Reading an antibody interface on ribonuclease VapC

The surface this antibody Fv covers at the outset is a short helix and the loop before it, on ribonuclease VapC from Treponema, where acidic and basic side chains sit beside a tyrosine. Every structure and every effect on binding here is computed, not measured in a laboratory.

Target: MKAIYLLDTNVISEFAKKIPNEHVLERYYANETRCAIPAVVWQELIYGLEKMPEGKGRCIVADAIENLRSNMDIIPYDAFAAGICGELLARCDAAGTPSSYADTQIAAIAVANNMILVTHNERDFAALCKISMLKIEDWAR

Starting design: VH: QVQLQQSGPELEKPGASVKISCKASGYTFTDYSMNWVKQSHGKSLEWIGLIFPEDGASSYNQKFRGKATLTVDKSSSTAYMDLLSLTSEDSAVYFCARRGDDHMGAGYWGSGTPVTVSS VL: DIELTQSPAIMSASPGEKVTMTCSASSSVGRVHWYQQKSGTSPKRWIYDASTLTSGVPGRFSGSGSGNSYSLTISSVEAEDDATYYCQQSFKMPLTFGSGTKVEIK

The two are predicted to dock like this:
């Protein structure tokens, strides 16, 4: 089954919360086999883990990350996505609504692979949606 | 007002199948998942699964995979549950339920559909 | 699956008494929701997010707890409180309910 949903960090972090959003959980479990992680988000997860001090908390996070690696594809930031990212950055600049490199890289991966970006920060991607084919969904809404 | 109107009682023989309906009104049907819950006489509530009407995405309690099938008809704002290969263990009241507006727990419940499987 | 154990299974109370029932989860769930069900009717969400009363629920009801231990308290029971109360977790799929506490008012 080819993945159709690309998950932003804030969606993945929902599963680490003491009190996760129930709509996010329902949507994820209904689409579990259709989700993937962008390489940029994977980088953020590994960085967060490597900053943690040794202990039980770190072990819990490491186990969660290993489970993600085993169950979801990681979608690369390759040359094609990078080309799209360059175009998107320029278009956002020209529109007077510049976008961060990290957010634009995530969007470019989604556009390059015809995926729907799932994020709880729609505002961060609003400018990108206006100037591109980027589709987003907010499962916390 | 949100209302979930369920189909009436069913009496069936072992081995038969039954289709239960849940007609939703008072909200945008495609905005919320529909959950299904089983309550056997003298027993607790068991979550069967859920379906998103927008795209048909569903999740099932493993206990009910192969037993229950969830579908929707968007044009009539109706959710359906099929129960297959009925046994006496399937005799129960079946509820549809929608999450509360706050997304916490089951805020709205159908009236329930009794299913009786007798030999 | 996360198992929710409710205690007691059945209790009797006279009008005006304080009653407390518990819901114990087999692992930490962060919060539970409580449902009231009267004989022959559908469950009603009664308390959600561990302690928030659904609109219209009398103030004599309260919920508390965290992690894997939760309680529902009725400060001064009334005849209309005769029902079965179920707790439910939505922290992990499959969603699970407690076995219920039946409150009988004399």
């Amino acid at each position: 089954m080819k993945a159709i949903y690309l998950l932003d960090t804030n969606v993945i972090s929902e599963f680490a919360k003491k009190i996760p959003n129930e709509h996010v959980l329902e949507r994820y479990y209904a689409n579990e086999t259709r989700c993937a992680i962008p390489a940029v988000v994977w980088q953020e997860l590994i960085y967060g883990l490597e900053k943690m001090p040794e202990g039980k908390g770190r072990c819990i996070v490491a186990d969660a990350i290993e489970n993600l690696r085993s169950n979801m594809d990681i979608i690369p930031y390759d040359a094609f996505a990078a080309g799209i990212c360059g175009e998107l950055l320029a278009r956002c600049d020209a529109a007077g609504t510049p976008s961060s490199y990290a957010d634009t890289q995530i969007a470019a991966i989604a556009v390059a692979n015809n995926m729907i970006l799932v994020t709880h920060n729609e505002r961060d991607f609003a400018a990108l949606c206006k100037i591109s084919m980027l589709k987003i969904e907010d499962w916390a809404r | 007002q949100v209302q979930l109107q369920q189909s009436g009682p069913e009496l069936e023989k072992p081995g038969a199948s039954v289709k239960i309906s849940c007609k939703a009104s008072g909200y945008t049907f495609t905005d919320y998942s529909m959950n299904w819950v089983k309550q056997s006489h003298g027993k607790s509530l068991e979550w069967i699964g859920l379906i998103f009407p927008e795209d048909g995405a569903s999740s099932y309690n493993q206990k009910f995979r192969g037993k229950a099938t969830l579908t929707v008809d968007k044009s009539s704002s109706t959710a359906y549950m099929d129960l297959l290969s009925l046994t006496s263990e399937d005799s129960a009241v079946y509820f549809c339920a929608r999450r509360g507006d706050d997304h916490m727990g089951a805020g709205y419940w159908g009236s329930g559909t009794p299913v009786t499987v007798s030999s | 699956d996360i198992e929710l154990t409710q205690s007691p299974a059945i209790m009797s109370a006279s009008p005006g008494e304080k009653v407390t029932m518990t819901c114990s989860a087999s692992s930490s769930v962060g919060r539970v929701h409580w449902y009231q069900q009267k004989s022959g009717t559908s469950p009603k969400r009664w308390i959600y997010d561990a302690s928030t009363l659904t609109s219209g629920v009398p103030g004599r009801f309260s919920g508390s707890g965290s992690g894997n231990s939760y309680s529902l308290t009725i400060s001064s029971v009334e005849a209309e409180d005769d029902a079965t109360y179920y707790c439910q977790q939505s922290f992990k799929m499959p969603l699970t309910f407690g076995s219920g506490t039946k409150v009988e008012i004399k």

H: and L: mark the binder's heavy and light chains, each numbered sequentially rather than by an antibody scheme; residues without a prefix are the target's. Each variant is made from the current lead, the best design so far, and compared with it.

1. Imagine S to R at position L:90 and F to L at position L:91. The serine hydrogen-bonds to E22, and the phenylalanine rests against P20. How would affinity compare? Prediction: roughly unchanged, so the starting design stays. The arginine forms salt bridges with E22 and E26, and the leucine still meets P20. But H:R99 loses its bridge to E26, so the gain may be only an exchange.

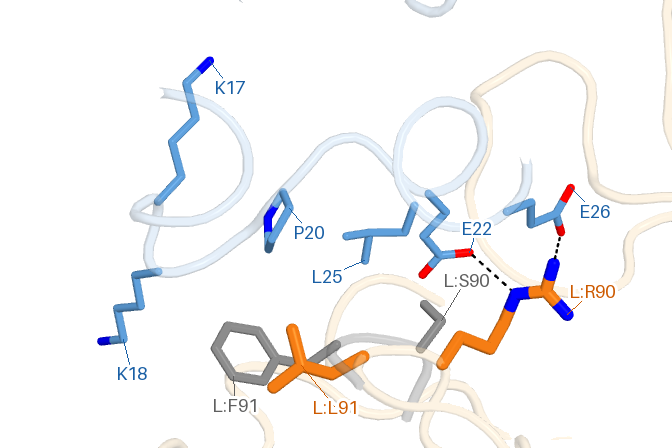
S to R at L:90 and F to L at L:91 near P20, E22 and E26, with old side chains gray, new ones orange and target residues blue. In every panel, a dashed line is a polar contact in that particular model; a bond that most other predictions lack is treated as absent in the text.

2. H:D55 forms a salt bridge with R27, while L:V29 has no steady target contact. Do D to S at position H:55 and V to I at position L:29 improve affinity? Prediction: no, it is far poorer. The binder cannot be placed reliably. Losing the charge opposite R27 is a plausible cause, though the isoleucine may contribute.

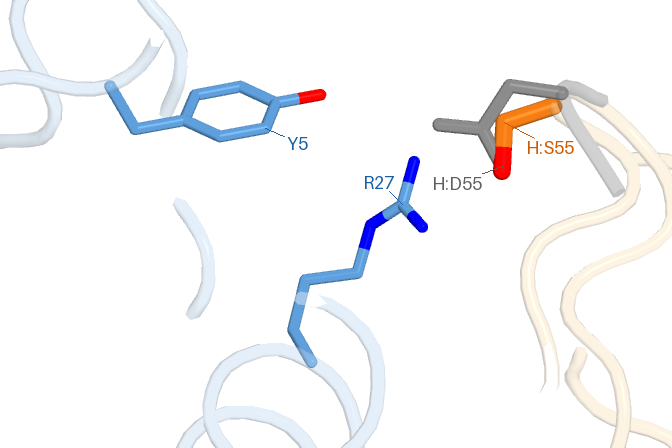
D to S at H:55 near Y5 and R27, overlaid on the lead's position.

3. Judge F to G at position H:52 with A to N at position H:57. The ring lies across H23, E26, R27 and A30; the alanine grazes R27, A30, N31 and R34. Does binding drop? Prediction: yes, steeply. No dependable arrangement emerges. Glycine presumably leaves that stretch of helix uncovered, but the replacements cannot be judged separately.

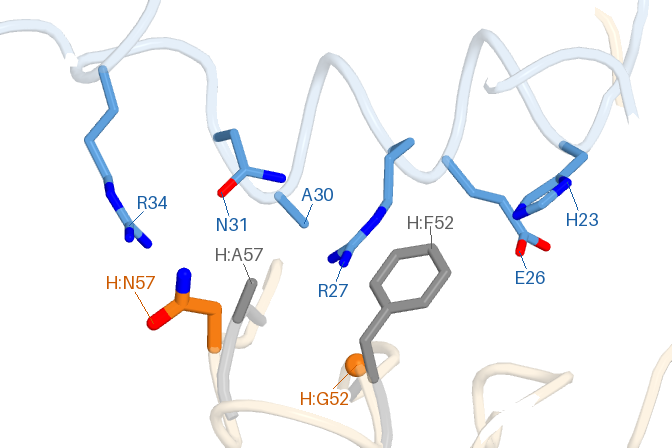
F to G at H:52 and A to N at H:57 near H23, E26, R27, A30, N31 and R34, overlaid on the lead's position.

4. L:G30 only brushes K18 and I19, and L:L95 makes no lasting contact. Should G to W at position L:30 with L to F at position L:95 bind worse? Prediction: no, better, and this becomes the current lead. The binder settles differently. The tryptophan reaches another helix, covering K56, C59, I60 and D63 and hydrogen-bonding to D63, while the phenylalanine meets Y29. Either ring may help by burying more surface.

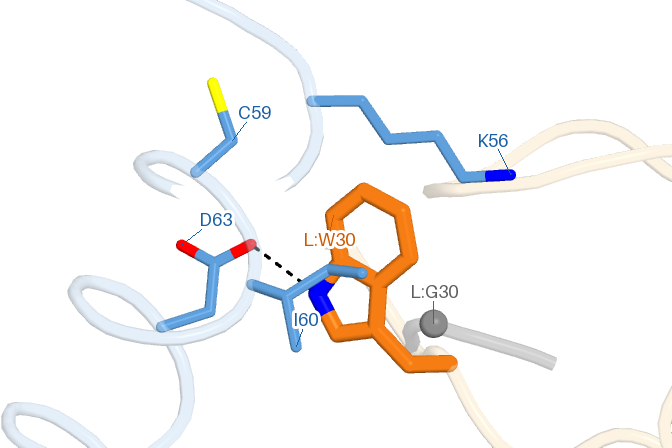
G to W at L:30 near K56, C59, I60 and D63, with the old binder overlaid on the new position.

5. L:F91 now lies against D63, A64 and N67, with backbone hydrogen bonds to Y29 and N67. Does F to L at position L:91 damage the interface? Prediction: yes, binding likely suffers. The binder moves, and leucine keeps only the bond to Y29. This replacement was tolerated in variant 1, probably because the ring then faced a different surface.

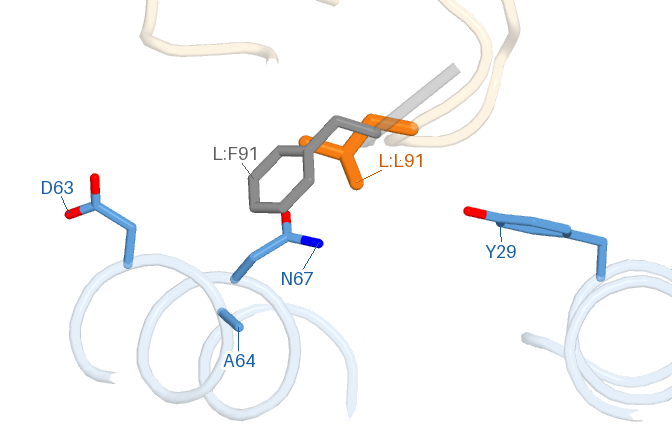
F to L at L:91 near Y29, D63, A64 and N67.

6. L:R31 hydrogen-bonds to Y29 and the backbone of F15. Does R to Y at position L:31 strengthen binding? Prediction: no, it weakens it. Tyrosine merely skims K18, and L:W30 leaves K56 and C59 for K17 and K18, losing its bond to D63. The long, flexible arginine may help keep its neighbour seated.

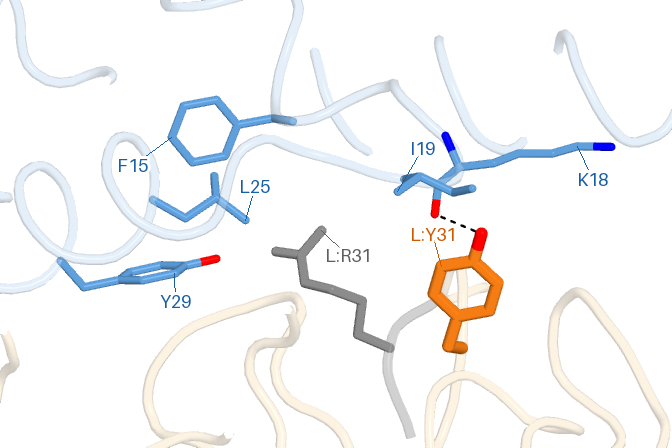
R to Y at L:31 near F15, K18 and Y29.

7. Imagine H to S at position H:103 and M to T at position L:93. The histidine hardly reaches E22; the methionine touches Y29 and E32. Where would affinity stand? Prediction: higher, making this the current lead. Serine stays at the margin, while threonine keeps both contacts and hydrogen-bonds to E32. That bond could explain the gain, despite acidic L:D49 now lying near E22, but neither replacement is tested alone.

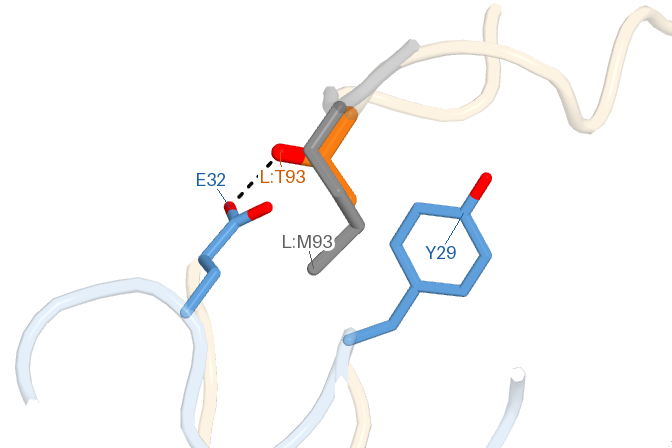
M to T at L:93 beside Y29 and E32.

8. L:R31 now leans on L25, and L:T93 bonds to E32. Do R to Y at position L:31 and T to M at position L:93 give better affinity? Prediction: no, much poorer. Tyrosine lies against P20, the bond to E32 disappears, and H:M104 loses contact with E26. The drop exceeds that of variant 6, which is consistent with the threonine mattering too.

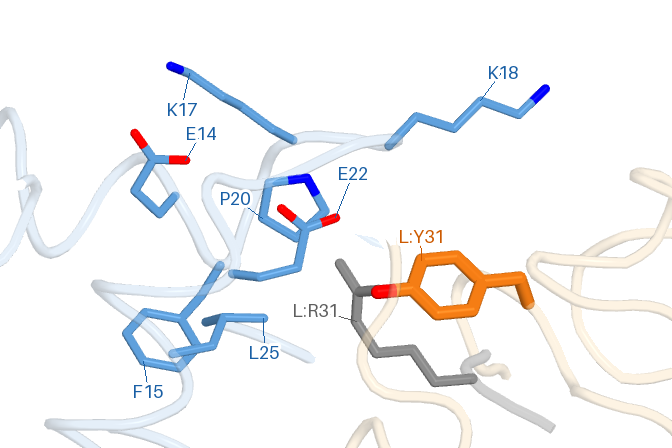
R to Y at L:31 near P20, E22 and L25.

9. Consider F to Y at position H:52, which contacts R27, with A to V at position H:57, which contacts A30. Does binding fall? Prediction: yes, sharply. Tyrosine adds E26 and valine adds R34, yet L:W30 loses K56 and H:M104 loses E26. Extra bulk in this loop may nudge the binder away from better contacts elsewhere.

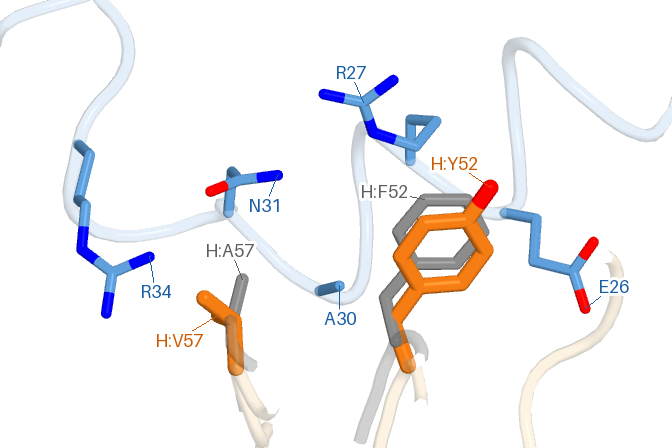
F to Y at H:52 and A to V at H:57 near E26, R27, A30 and R34.

10. L:F91 still covers D63, A64 and N67. In this lead, should F to L at position L:91 bind worse? Prediction: yes, worse. Leucine retains just the backbone bond to Y29, and L:W30 loses K56, C59 and its bond to D63. The two rings seem to brace each other against this helix.

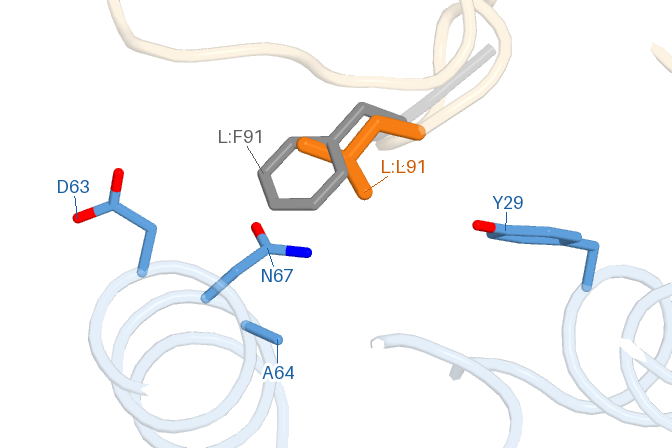
F to L at L:91 beside Y29, D63, A64 and N67.

11. H:S58 and L:S28 sit at the rim, just grazing A30 and D63 respectively. Would S to G at position H:58 and S to G at position L:28 harm the interface? Prediction: no, binding likely holds, and the lead is unchanged. H:G58 makes a backbone-to-backbone hydrogen bond with A30, while H:Y32 loses H23. Neither serine side chain appears to contribute much.

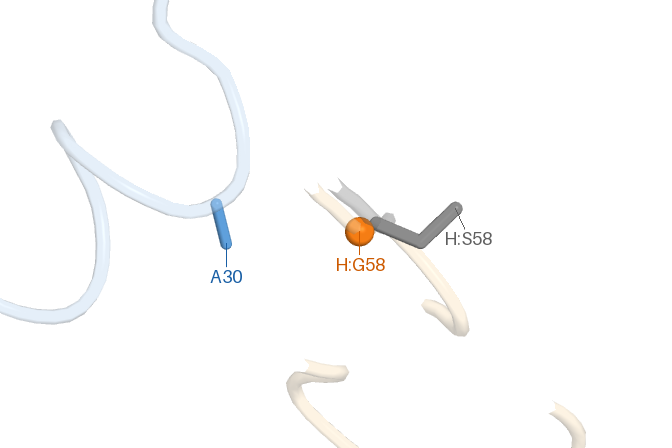
S to G at H:58 beside A30.

12. H:A57 rests against A30, and L:F95 against Y29. Do A to P at position H:57 and F to Y at position L:95 improve binding? Prediction: no, it is far worse. The complex has no trustworthy arrangement to inspect. Proline might distort the loop, or the added hydroxyl might fit poorly beside Y29.

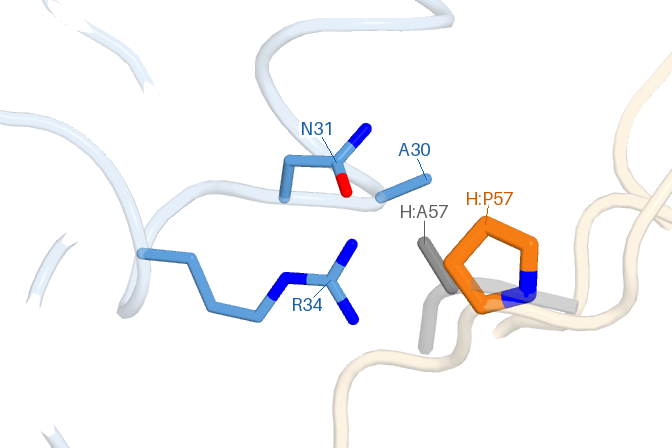
A to P at H:57 near A30, N31 and R34.

13. Imagine only S to A at position H:33, a residue that touches E26 and hydrogen-bonds to it through the backbone. How would affinity compare? Prediction: higher, and this becomes the current lead. Alanine keeps both interactions, so the local contacts do not explain the gain. Nearby, H:F52 gains H23 and H:D55 bonds to N31, although H:Y32 and H:R99 lose contacts with H23. Removing the hydroxyl may let the heavy chain settle more comfortably.

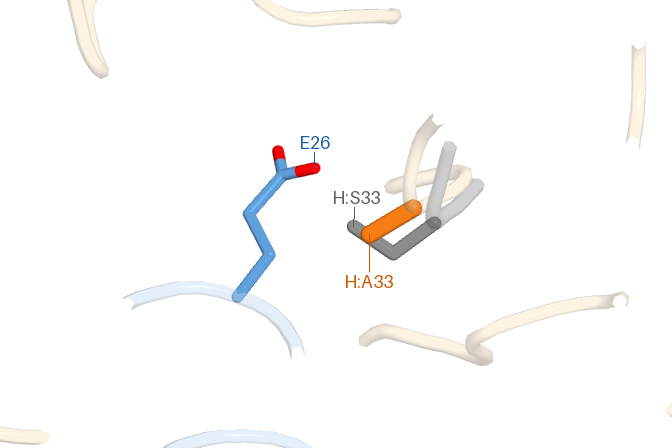
S to A at H:33 beside E26.

14. With L:F91 against D63, A64 and N67, does F to G at position L:91 give better affinity? Prediction: no, poorer. Glycine, like leucine, preserves the backbone bond to Y29 but loses the rest. That bond is evidently not enough without the ring's broad face.

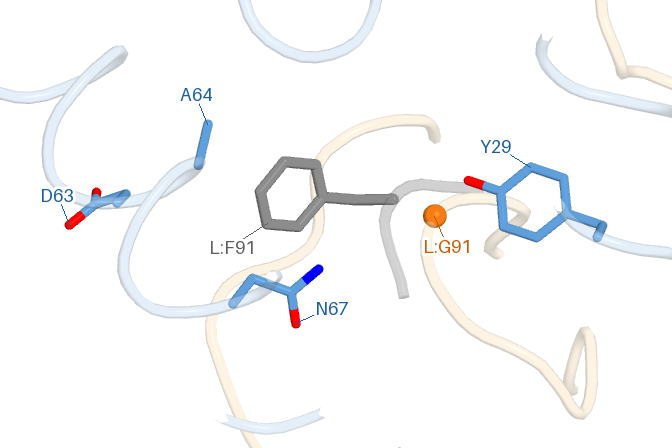
F to G at L:91 near Y29, D63, A64 and N67.

15. Judge S to T at position H:58, on the fringe of A30, with R to Q at position L:31, which hydrogen-bonds to Y29. Does binding drop? Prediction: yes, a great deal. Threonine remains peripheral, glutamine scarcely reaches P20, and H:D55 loses R27 and N31. Glutamine may be too short to stand in for arginine, though threonine could share the blame.

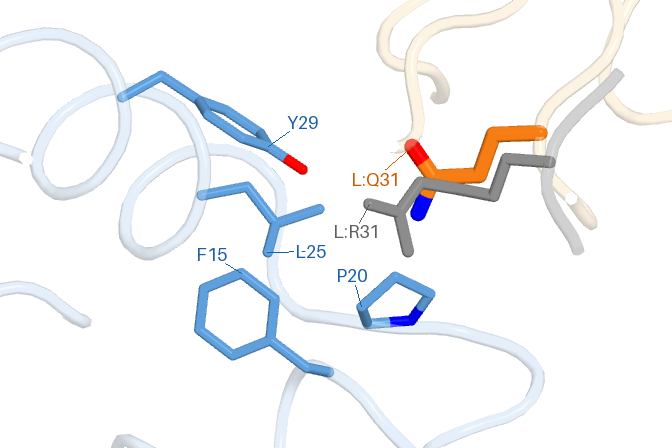
R to Q at L:31 near P20, L25 and Y29.

16. H:F52 spans H23, E26 and R27, and L:R31 bonds to Y29. Should F to Y at position H:52 with R to I at position L:31 bind worse? Prediction: yes, worse. Tyrosine keeps only R27, isoleucine just brushes L25, and H:D55 again loses its partners. Both sites give up contacts, so either replacement could be responsible.

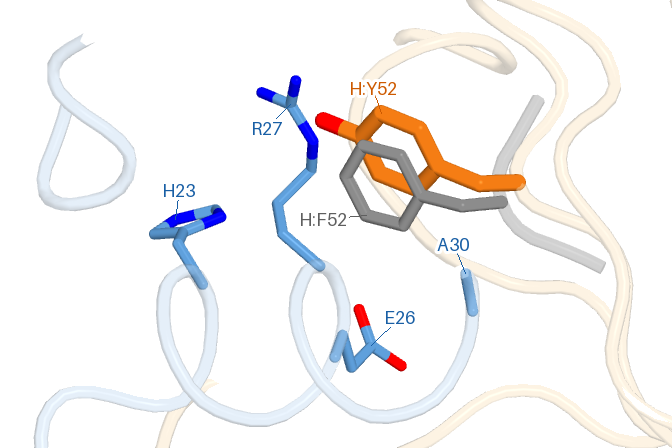
F to Y at H:52 near H23, E26 and R27.

17. H:A33 sits against E26, and L:F95 against Y29. Would A to S at position H:33 and F to L at position L:95 damage the interface? Prediction: yes, binding likely suffers badly. Serine adds a hydrogen bond to E26 and leucine still touches Y29, but H:F52 loses H23 and E26, and H:E54 loses its bridge to R27. Variant 13 suggests that serine accounts for some of the loss despite its extra bond.

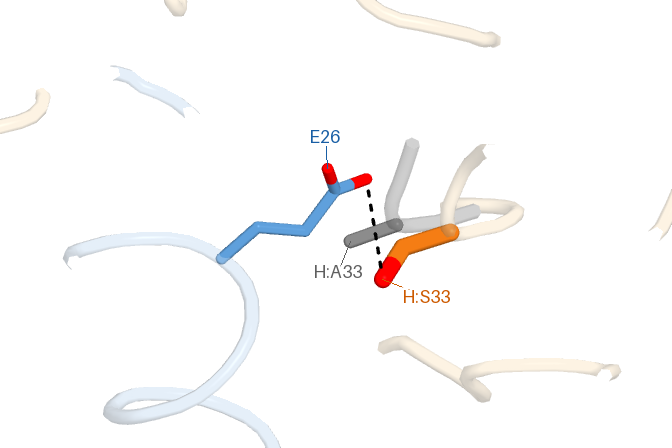
A to S at H:33 beside E26.

The best design overall is variant 13, predicted to bind far better than the start, with a confidently modelled interface. It carries H:A33, H:S103, L:W30, L:T93 and L:F95.

Final design: VH: QVQLQQSGPELEKPGASVKISCKASGYTFTDYAMNWVKQSHGKSLEWIGLIFPEDGASSYNQKFRGKATLTVDKSSSTAYMDLLSLTSEDSAVYFCARRGDDSMGAGYWGSGTPVTVSS VL: DIELTQSPAIMSASPGEKVTMTCSASSSVWRVHWYQQKSGTSPKRWIYDASTLTSGVPGRFSGSGSGNSYSLTISSVEAEDDATYYCQQSFKTPFTFGSGTKVEIK

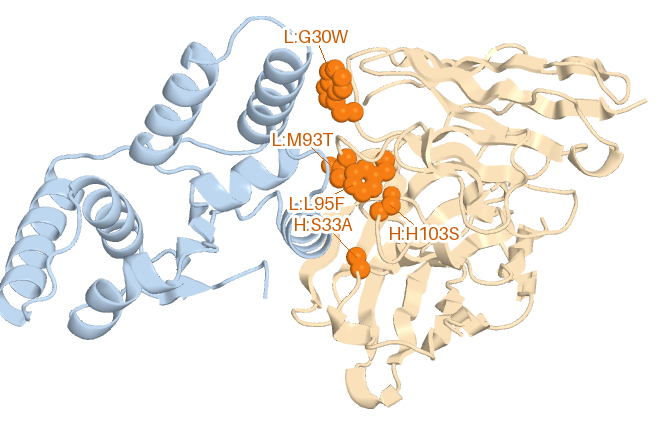
The final complex, with the target pale blue, the binder pale orange and side chains that differ from the start as orange spheres.

What does this target want? The predictions favor aromatic cover on the helix running through K56 and N67, from tryptophan at L:30 and phenylalanine at L:91. Around Y29 they favor arginine at L:31 and, on evidence from paired replacements, phenylalanine at L:95 and threonine at L:93, whose hydroxyl reaches E32.

On the heavy chain they favor alanine at H:33 against E26 and, less certainly, phenylalanine at H:52 along the helix and a small alanine at H:57 against A30. Complementary charges complete the modelled interface: H:E54 and H:D55 face R27, H:D31 and H:E54 face R141, and H:R99 faces E26. H:M104 lies across E22, L25, E26 and Y29, though neither it nor most of those charges is tested.

The predictions argue against shrinking L:91 once L:W30 is in place, replacing L:R31, or restoring serine at H:33. Changes at H:52, H:55 and H:57 also fare poorly, though always in pairs. An added hydrogen bond or salt bridge is not expected to help if it costs contacts elsewhere.